# Binder design against a Halorussus DUF7344 domain-containing protein

Target: MSDTNRLGATDAENGLRTTETADDAALNQAFDVLGDRRRRAVLETLYAADEPARSIEDLAGVLARGPDGSDRERALVGLHHSTLPRLADEGVVDFDPRTDVVRYRGTDPLDELLDVLVDESDCPD

Starting minibinder: RRRRRLSLDQLERFLERLREHFKQEMKDLVERMAGSADDGDDSDDIREKYESIREFFEKLLRKFERRIERHRREAA

Here is the predicted structure of the unmutated complex.
């Protein structure tokens, strides 16, 4: 069963690997994750805060102010059934539905992209 | 604060990969639009997704370019 993991270590000898493939996969994941407006709003909120974990209620407040114009309760439903499950599936957040706590996990490329995205100034003061 | 200072090399590497990903994503969406052209209704949805993603990636590209320009001025 674990022998397939060892095949990855020999790919360099076969010449069919690229070291860029692992970085490309992580970067592609980050772009896909940020391609949705609601996922982007959640991640920007978590990344900009100094706290690594936030309640789903806090996030719902952010989404309720979004362009959809939905209320907090509709935002909570969307977070619970769509946005957070997708982010958890991608491994970029940890979401515990028993405690309603979301923890930012991120990846190196996602962190870099979010740093650029949350910077709203042309020059830093 | 969690802000990190990106090196110029890192910024340029991300910009190159962003451009490559943008090209591939747009190519995939164009292929989907061609595959859905016969349905009509689905082509409108995919076209709107195409424009939304294009606008987002173009904004992201501009932000990276501004960050790189700032680094070049600071290095000079």
């Amino acid at each position: 069963m674990s022998d397939t993991n060892r095949l990855g270590a020999t790919d360099a000898e076969n010449g069919l690997r690229t070291t860029e493939t692992a970085d490309d996969a992580a970067l592609n994941q980050a772009f896909d994750v940020l391609g949705d407006r609601r996922r982007r709003a959640v991640l920007e909120t978590l990344y900009a805060a100094d706290e690594p974990a936030r309640s789903i209620e806090d996030l719902a407040g952010v989404l309720a102010r979004g362009p959809d114009g939905s209320d907090r309760e509709r935002a909570l439903v969307g977070l619970h059934h769509s946005t957070l499950p997708r982010l958890a599936d991608e491994g970029v957040v940890d979401f515990d539905p028993r405690t309603d706590v979301v923890r930012y996990r991120g990846t190196d490329p996602l962190d870099e992209l979010l740093d650029v995205l949350v910077d709203e100034s042309d020059c830093p003061d | 604060r969690r802000r990190r200072r990106l090196s110029l090399d890192q910024l340029e590497r991300f910009l190159e990969r962003l451009r490559e990903h943008f090209k591939q994503e747009m190519k995939d969406l164009v292929e989907r639009m061609a595959g859905s052209a016969d349905d009509g209704d689905d082509s409108d949805d995919i076209r709107e997704k195409y424009e939304s993603i294009r606008e987002f990636f173009e904004k992201l590209l501009r932000k990276f370019e501004r960050r790189i320009e700032r680094h070049r001025r600071e290095a000079a």

All structures and changes in binding described here are computed, not measured.

## 1. R2P + H21Y

True or false: R2P + H21Y would cost the binder some of its binding. False; it is predicted to gain binding and becomes the current lead.

In helix 1, H21 hydrogen-bonds to target N28 and touches F31. The longer tyrosine keeps the F31 contact and bonds to target D32 instead. R2, in the opening loop, only grazes the target, and proline makes no lasting contact. The binder also shifts position, so neither replacement can claim the gain alone.

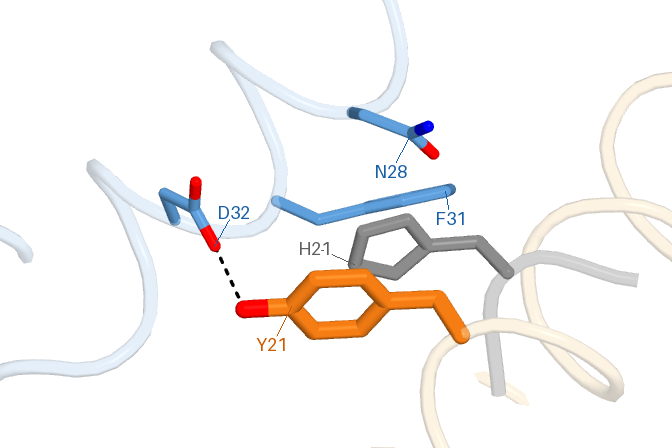
H21Y near target N28, F31 and D32, with the old side chain gray, the new one orange and target residues blue. Throughout, dashed lines are the polar contacts of just the one model drawn; only those that persist from model to model count as bonds in the text.

## 2. F14E + R66H

Would F14E + R66H make the binder better? Probably not; predicted binding looks unchanged, and the lead stands.

F14 in helix 1 rests against target L27, P109 and E112, whereas glutamate puts a negative charge beside E112. In helix 2, H66 still touches target D122 but loses arginine's backbone hydrogen bond. New contacts elsewhere may offset these losses.

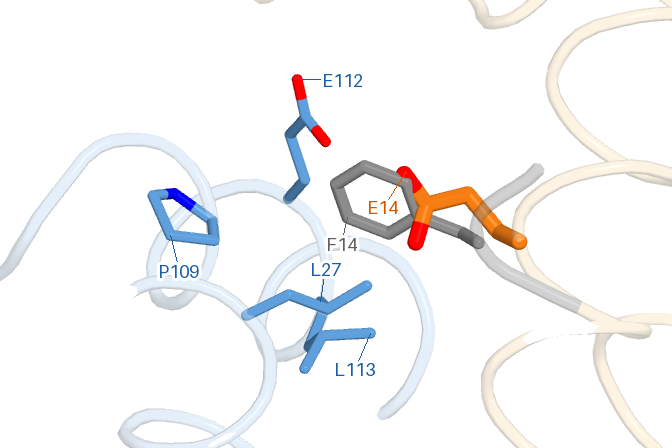
F14E with target L27, P109, E112 and L113.

## 3. R13Y

Suppose R13Y is introduced: what happens to binding? It is predicted to increase, and this variant becomes the current lead.

In helix 1, a salt bridge to target D24 gives way to a hydrogen bond with the same residue. The less flexible tyrosine may suit this spot better, though the contacts alone do not explain the gain.

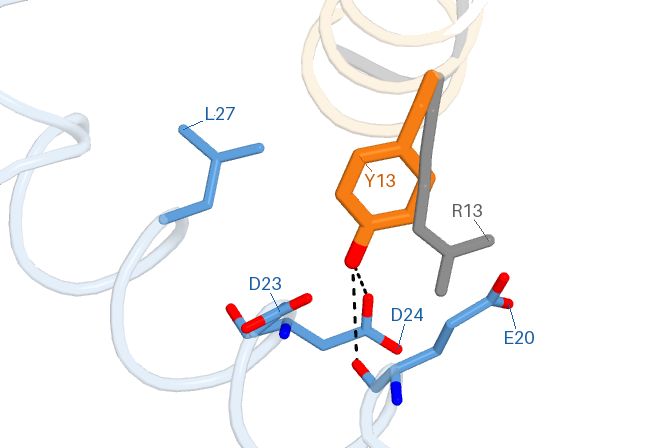
R13Y with target E20, D23, D24 and L27.

## 4. F56M + F57M

Does F56M + F57M improve binding to the target? Yes, in the prediction, and both replacements are carried forward.

In helix 2, F56 touches target L34, R40 and L117. Methionine trades L117 for F31 and G35, perhaps because a flexible chain fits this surface better. M57 gives up phenylalanine's contacts with target F31 and G35, while binder E48 gains a salt bridge to target R38. The replacements' separate effects are unknown.

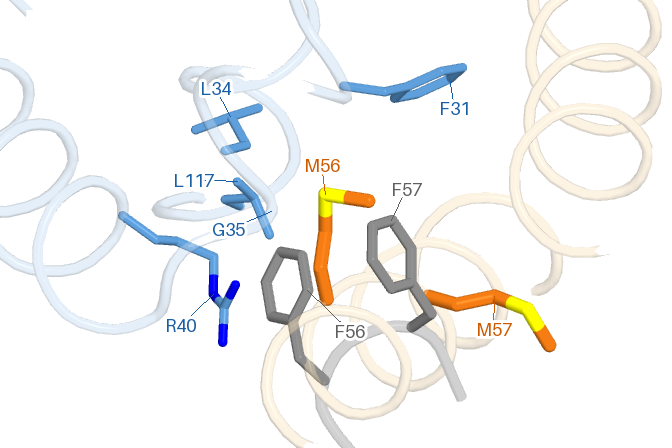
F56M + F57M with target F31, L34, G35, R40 and L117.

## 5. S52D

True or false: S52D would weaken binding. False; predicted binding is retained, and the lead keeps its serine.

Both residues, in helix 2, touch target D36 and hydrogen-bond through their backbone to R40. Aspartate adds a salt bridge to target R37 but sits near the like-charged D36, so attraction and repulsion may cancel.

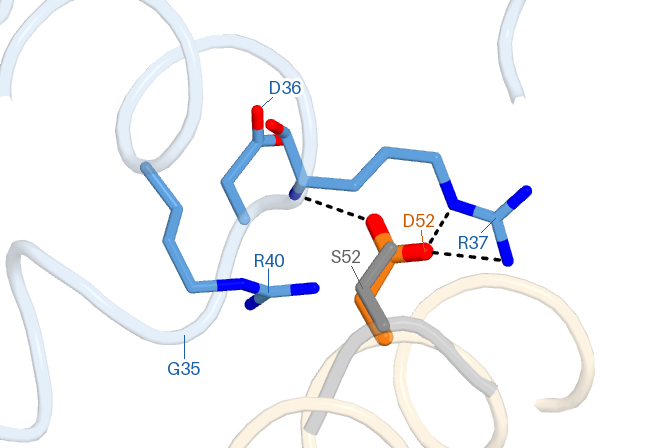
S52D with target G35, D36, R37 and R40.

## 6. Q10R + M57F

Would Q10R + M57F make the binder better? Probably, yes; modelled binding improves, making this the current lead.

Q10 in helix 1 has no stable contact, while arginine forms a salt bridge with target E112. The restored F57, like M57, makes no lasting target contact. The bridge is a plausible cause, but F57 could also help by supporting the binder's fold.

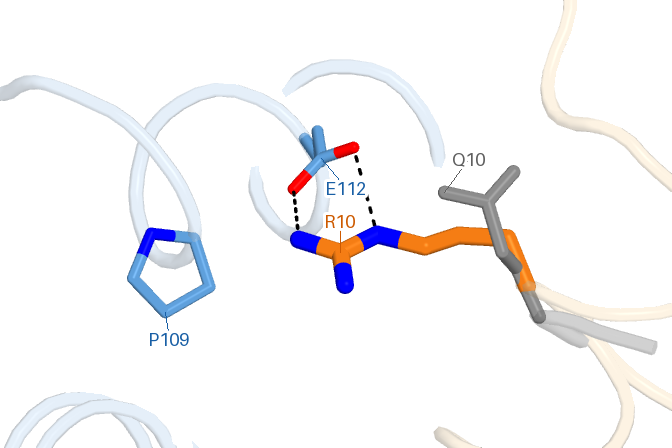
Q10R with target P109 and E112.

## 7. L18Y + R70A

If L18Y + R70A is introduced, what happens to binding? Predicted binding falls sharply, and the variant is dropped.

Position 18 in helix 1 touches target F31 as either leucine or tyrosine, but neighboring binder residues Y13 and Y21 lose contacts, hinting at crowding. Alanine also removes the salt bridge from R70, in helix 2, to target D122. Either could contribute.

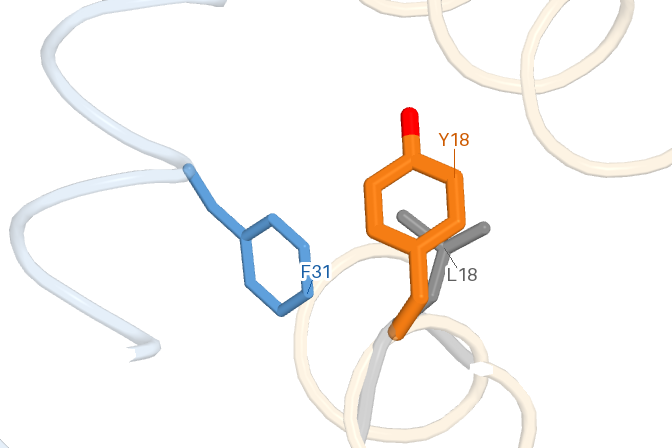
L18Y with target F31.

## 8. F14T + L18Y

Does F14T + L18Y improve binding? No, it makes predicted binding much worse, so the lead stays.

F14 covers target L27, P109, E112 and L113, whereas the small threonine only skims the surface. Y18 still meets target F31, and binder Y13 and Y21 again lose contacts. Since an earlier variant tolerated losing F14, suspicion falls on Y18, though it is never tested alone.

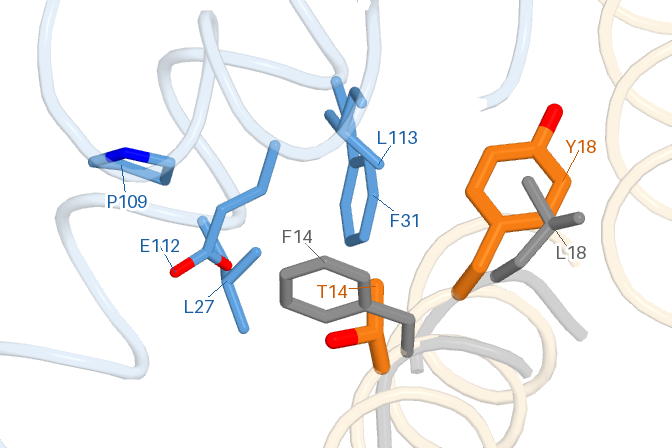
F14T + L18Y with target L27, F31, P109, E112 and L113.

## 9. R1P + R4L

True or false: R1P + R4L would cost some binding. False; computed binding holds about level, and neither replacement is kept.

Position 1 has no firm contact either way. Further along the opening loop, R4 forms salt bridges with target D108, D111 and E112. Leucine loses these but lies against D111, E112 and D115, keeping the backbone hydrogen bond to D115. New contacts from binder P2 and R3 may compensate.

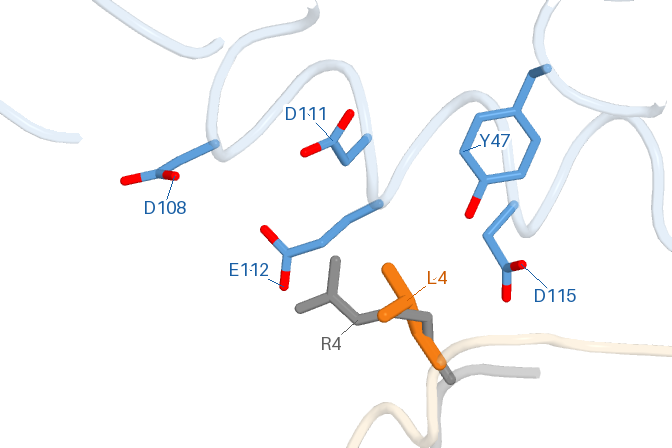
R4L with target Y47, D108, D111, E112 and D115.

## 10. E51S + K59R

Would E51S + K59R make the binder better? Probably not; it looks unchanged in the model, and the lead stands.

In helix 2, serine turns E51's glancing contact with target R37 into a hydrogen bond. R59 preserves lysine's salt bridge to target E44 and adds a bond to the L117 backbone, but approaches the positive R40, which may erase any benefit.

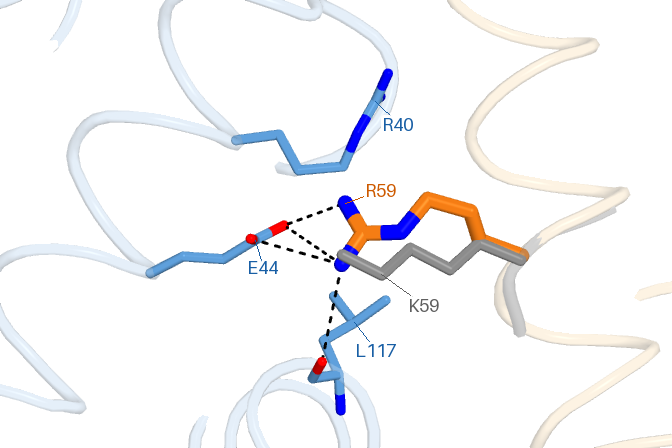
K59R with target R40, E44 and L117.

## 11. S52G + L60H

What happens to binding with S52G + L60H? It is predicted to drop steeply, and the variant is set aside.

L60 in helix 2 nestles against target F31 and L117; the more polar histidine retains only L117. G52 keeps its backbone bond to target R40 but loses the D36 contact. Poorer hydrophobic packing and glycine's tendency to loosen helices are both possible causes.

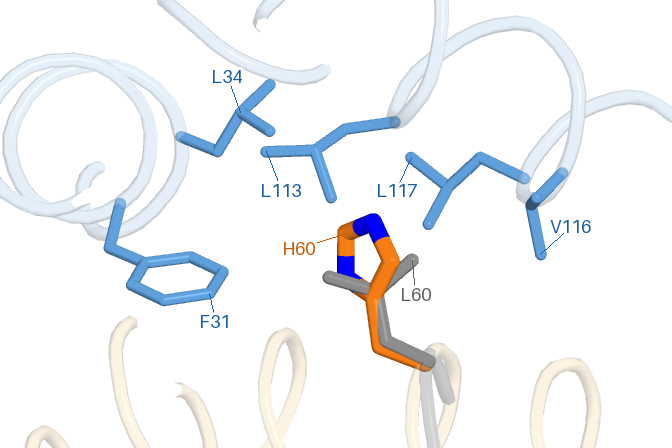
L60H with target F31, L34, L113, V116 and L117.

## 12. L18F + R70H

Does L18F + R70H improve binding? No, predicted binding worsens, and the lead is unchanged.

F18 touches target F31 as leucine does, but binder M56 loses its own contact there, and H70 cannot maintain the salt bridge to target D122. Every variant with a ring at position 18 fares worse, suggesting limited room, although each carries another replacement.

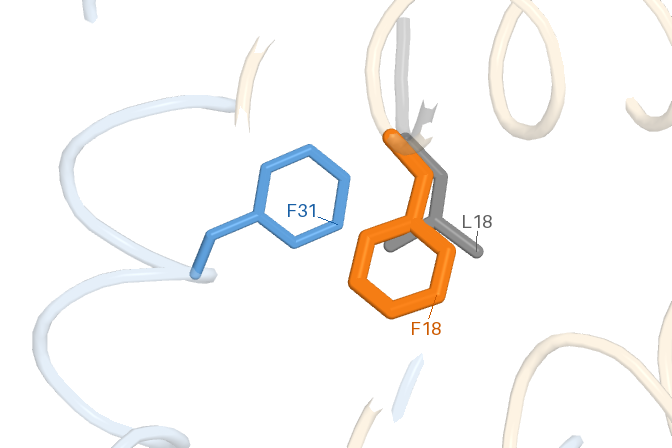
L18F with target F31.

## 13. L60W + K63M

True or false: L60W + K63M would reduce binding. True; the predicted loss is large, and neither is kept.

Tryptophan retains leucine's contacts with target F31 and L117 and adds L34. Nearby in helix 2, M63 touches target L117 and E120 but loses lysine's V116 contact and hydrogen bond to the D119 backbone. Binder R4 and Y13 also lose contacts, so the bulky ring may be displacing the binder.

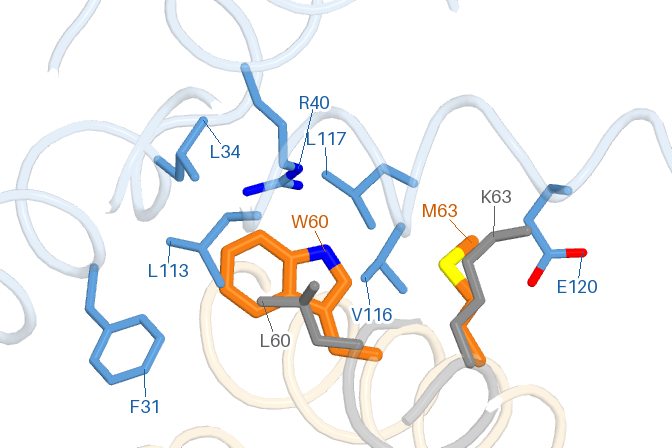
L60W + K63M with target F31, L34, R40, L113, V116, L117 and E120.

## 14. R17I

Would R17I make the binder better? Probably not; predicted binding is similar, so arginine stays.

R17 in helix 1 touches target L27 and forms a salt bridge with D24. Isoleucine keeps L27 and exchanges the bridge for hydrophobic contact with target F31, apparently an even trade.

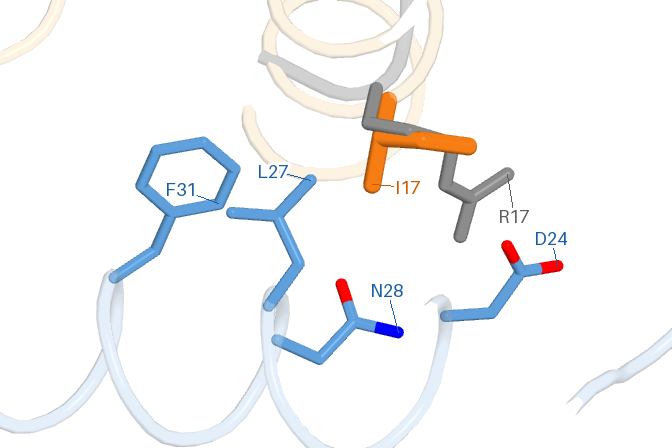
R17I with target D24, L27, N28 and F31.

## 15. K59F + R66H

Suppose K59F + R66H is introduced: how does binding respond? It is predicted to decrease, and the lead stays.

Phenylalanine lies against target R40 and L117 but cannot reproduce K59's salt bridge to E44. Position 66 only brushes the target's tail with either side chain, making the lost bridge the likelier cause.

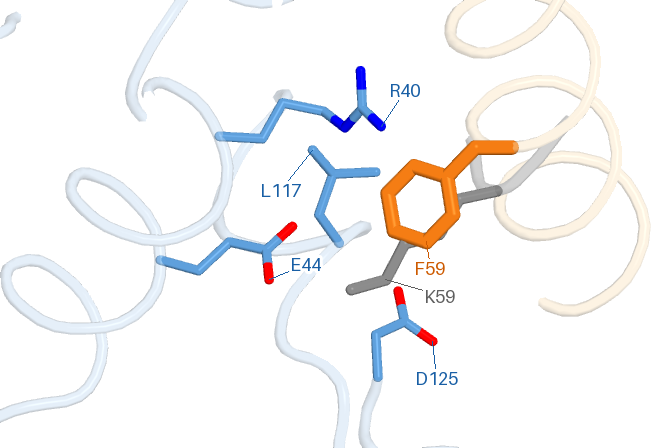
K59F with target R40, E44, L117 and D125.

## 16. R66H

Does R66H alone improve binding? No, it is predicted to be roughly neutral and is not adopted.

Histidine settles against target D122, which arginine only grazes. This neutral result points to K59F as the source of the preceding loss.

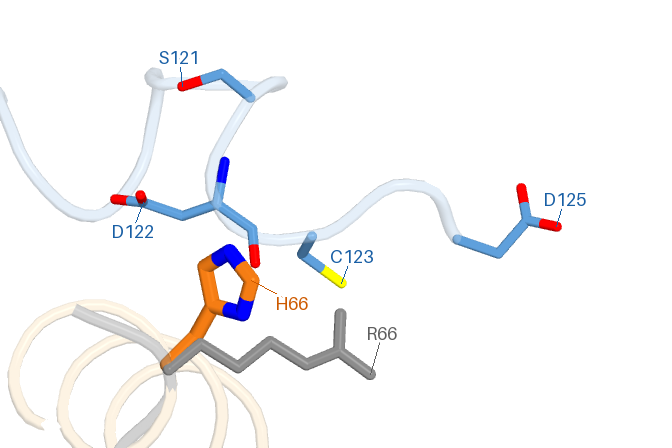
R66H with target S121, D122, C123 and D125.

## 17. E55R

True or false: E55R would cost some binding. False; modelled binding is retained, and the lead stands.

E55 in helix 2 forms salt bridges with target R37 and R40. Arginine loses them and puts a like charge near R37. The contacts do not explain why this is tolerated.

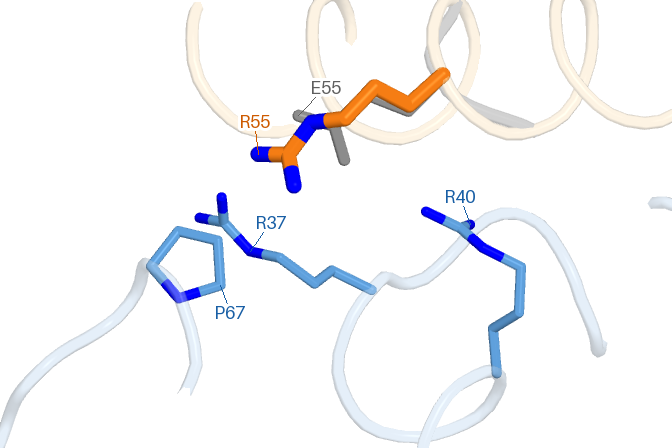
E55R with target R37, R40 and P67.

## 18. E12K

Would E12K make the binder better? Probably not; predicted binding hardly moves, and glutamate stays.

Neither side chain at this helix 1 position makes a lasting target contact, which probably explains why reversing the charge matters little.

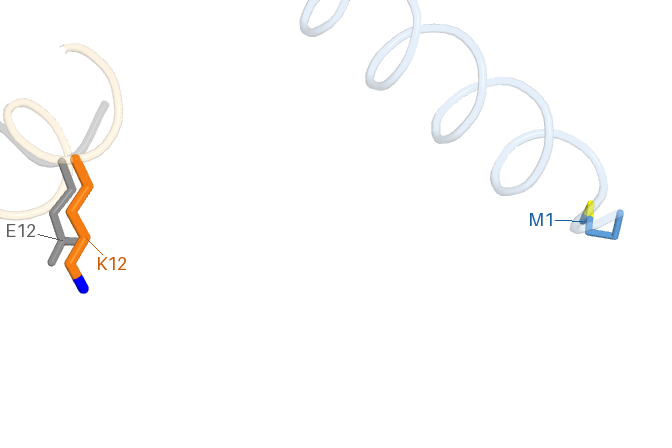
E12K with target M1.

## What this target wants from a binder

The best design is variant 6, carrying R2P + Q10R + R13Y + H21Y + F56M. It is predicted to bind far better than the start, with a confidently modelled interface.

Final sequence: RPRRRLSLDRLEYFLERLREYFKQEMKDLVERMAGSADDGDDSDDIREKYESIREMFEKLLRKFERRIERHRREAA

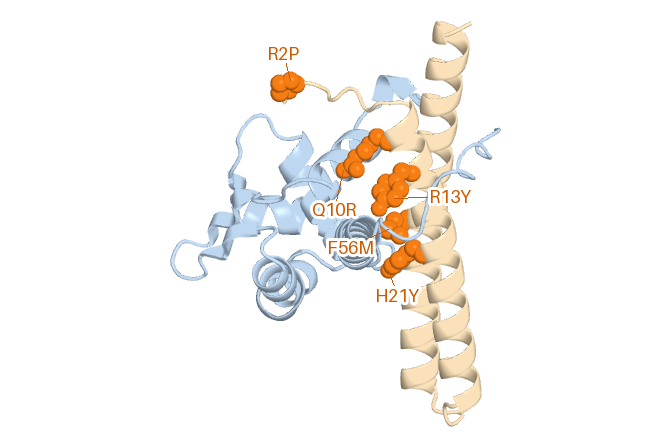
The final complex, with the target pale blue, the binder pale orange and side chains that differ from the start as orange spheres.

The predictions favor a hydrophobic center, with binder F14, L18, M56, L60 and F64 covering target L27, F31, L34, L113, V116 and L117. Beside it, they favor tyrosines at binder positions 13 and 21, which combine ring contacts with hydrogen bonds to target D24 and D32.

Around the acidic rim, the predictions favor positive side chains: binder R10 for target E112, K59 for E44, and R67 and R70 for D122. Not every salt bridge matters, since variants lacking those of binder R4, R17 or E55 hold level.

They disfavor aromatic rings at binder positions 18 and 59, and polar or bulky replacements for L60. Those warnings come from paired replacements, so they remain inferences.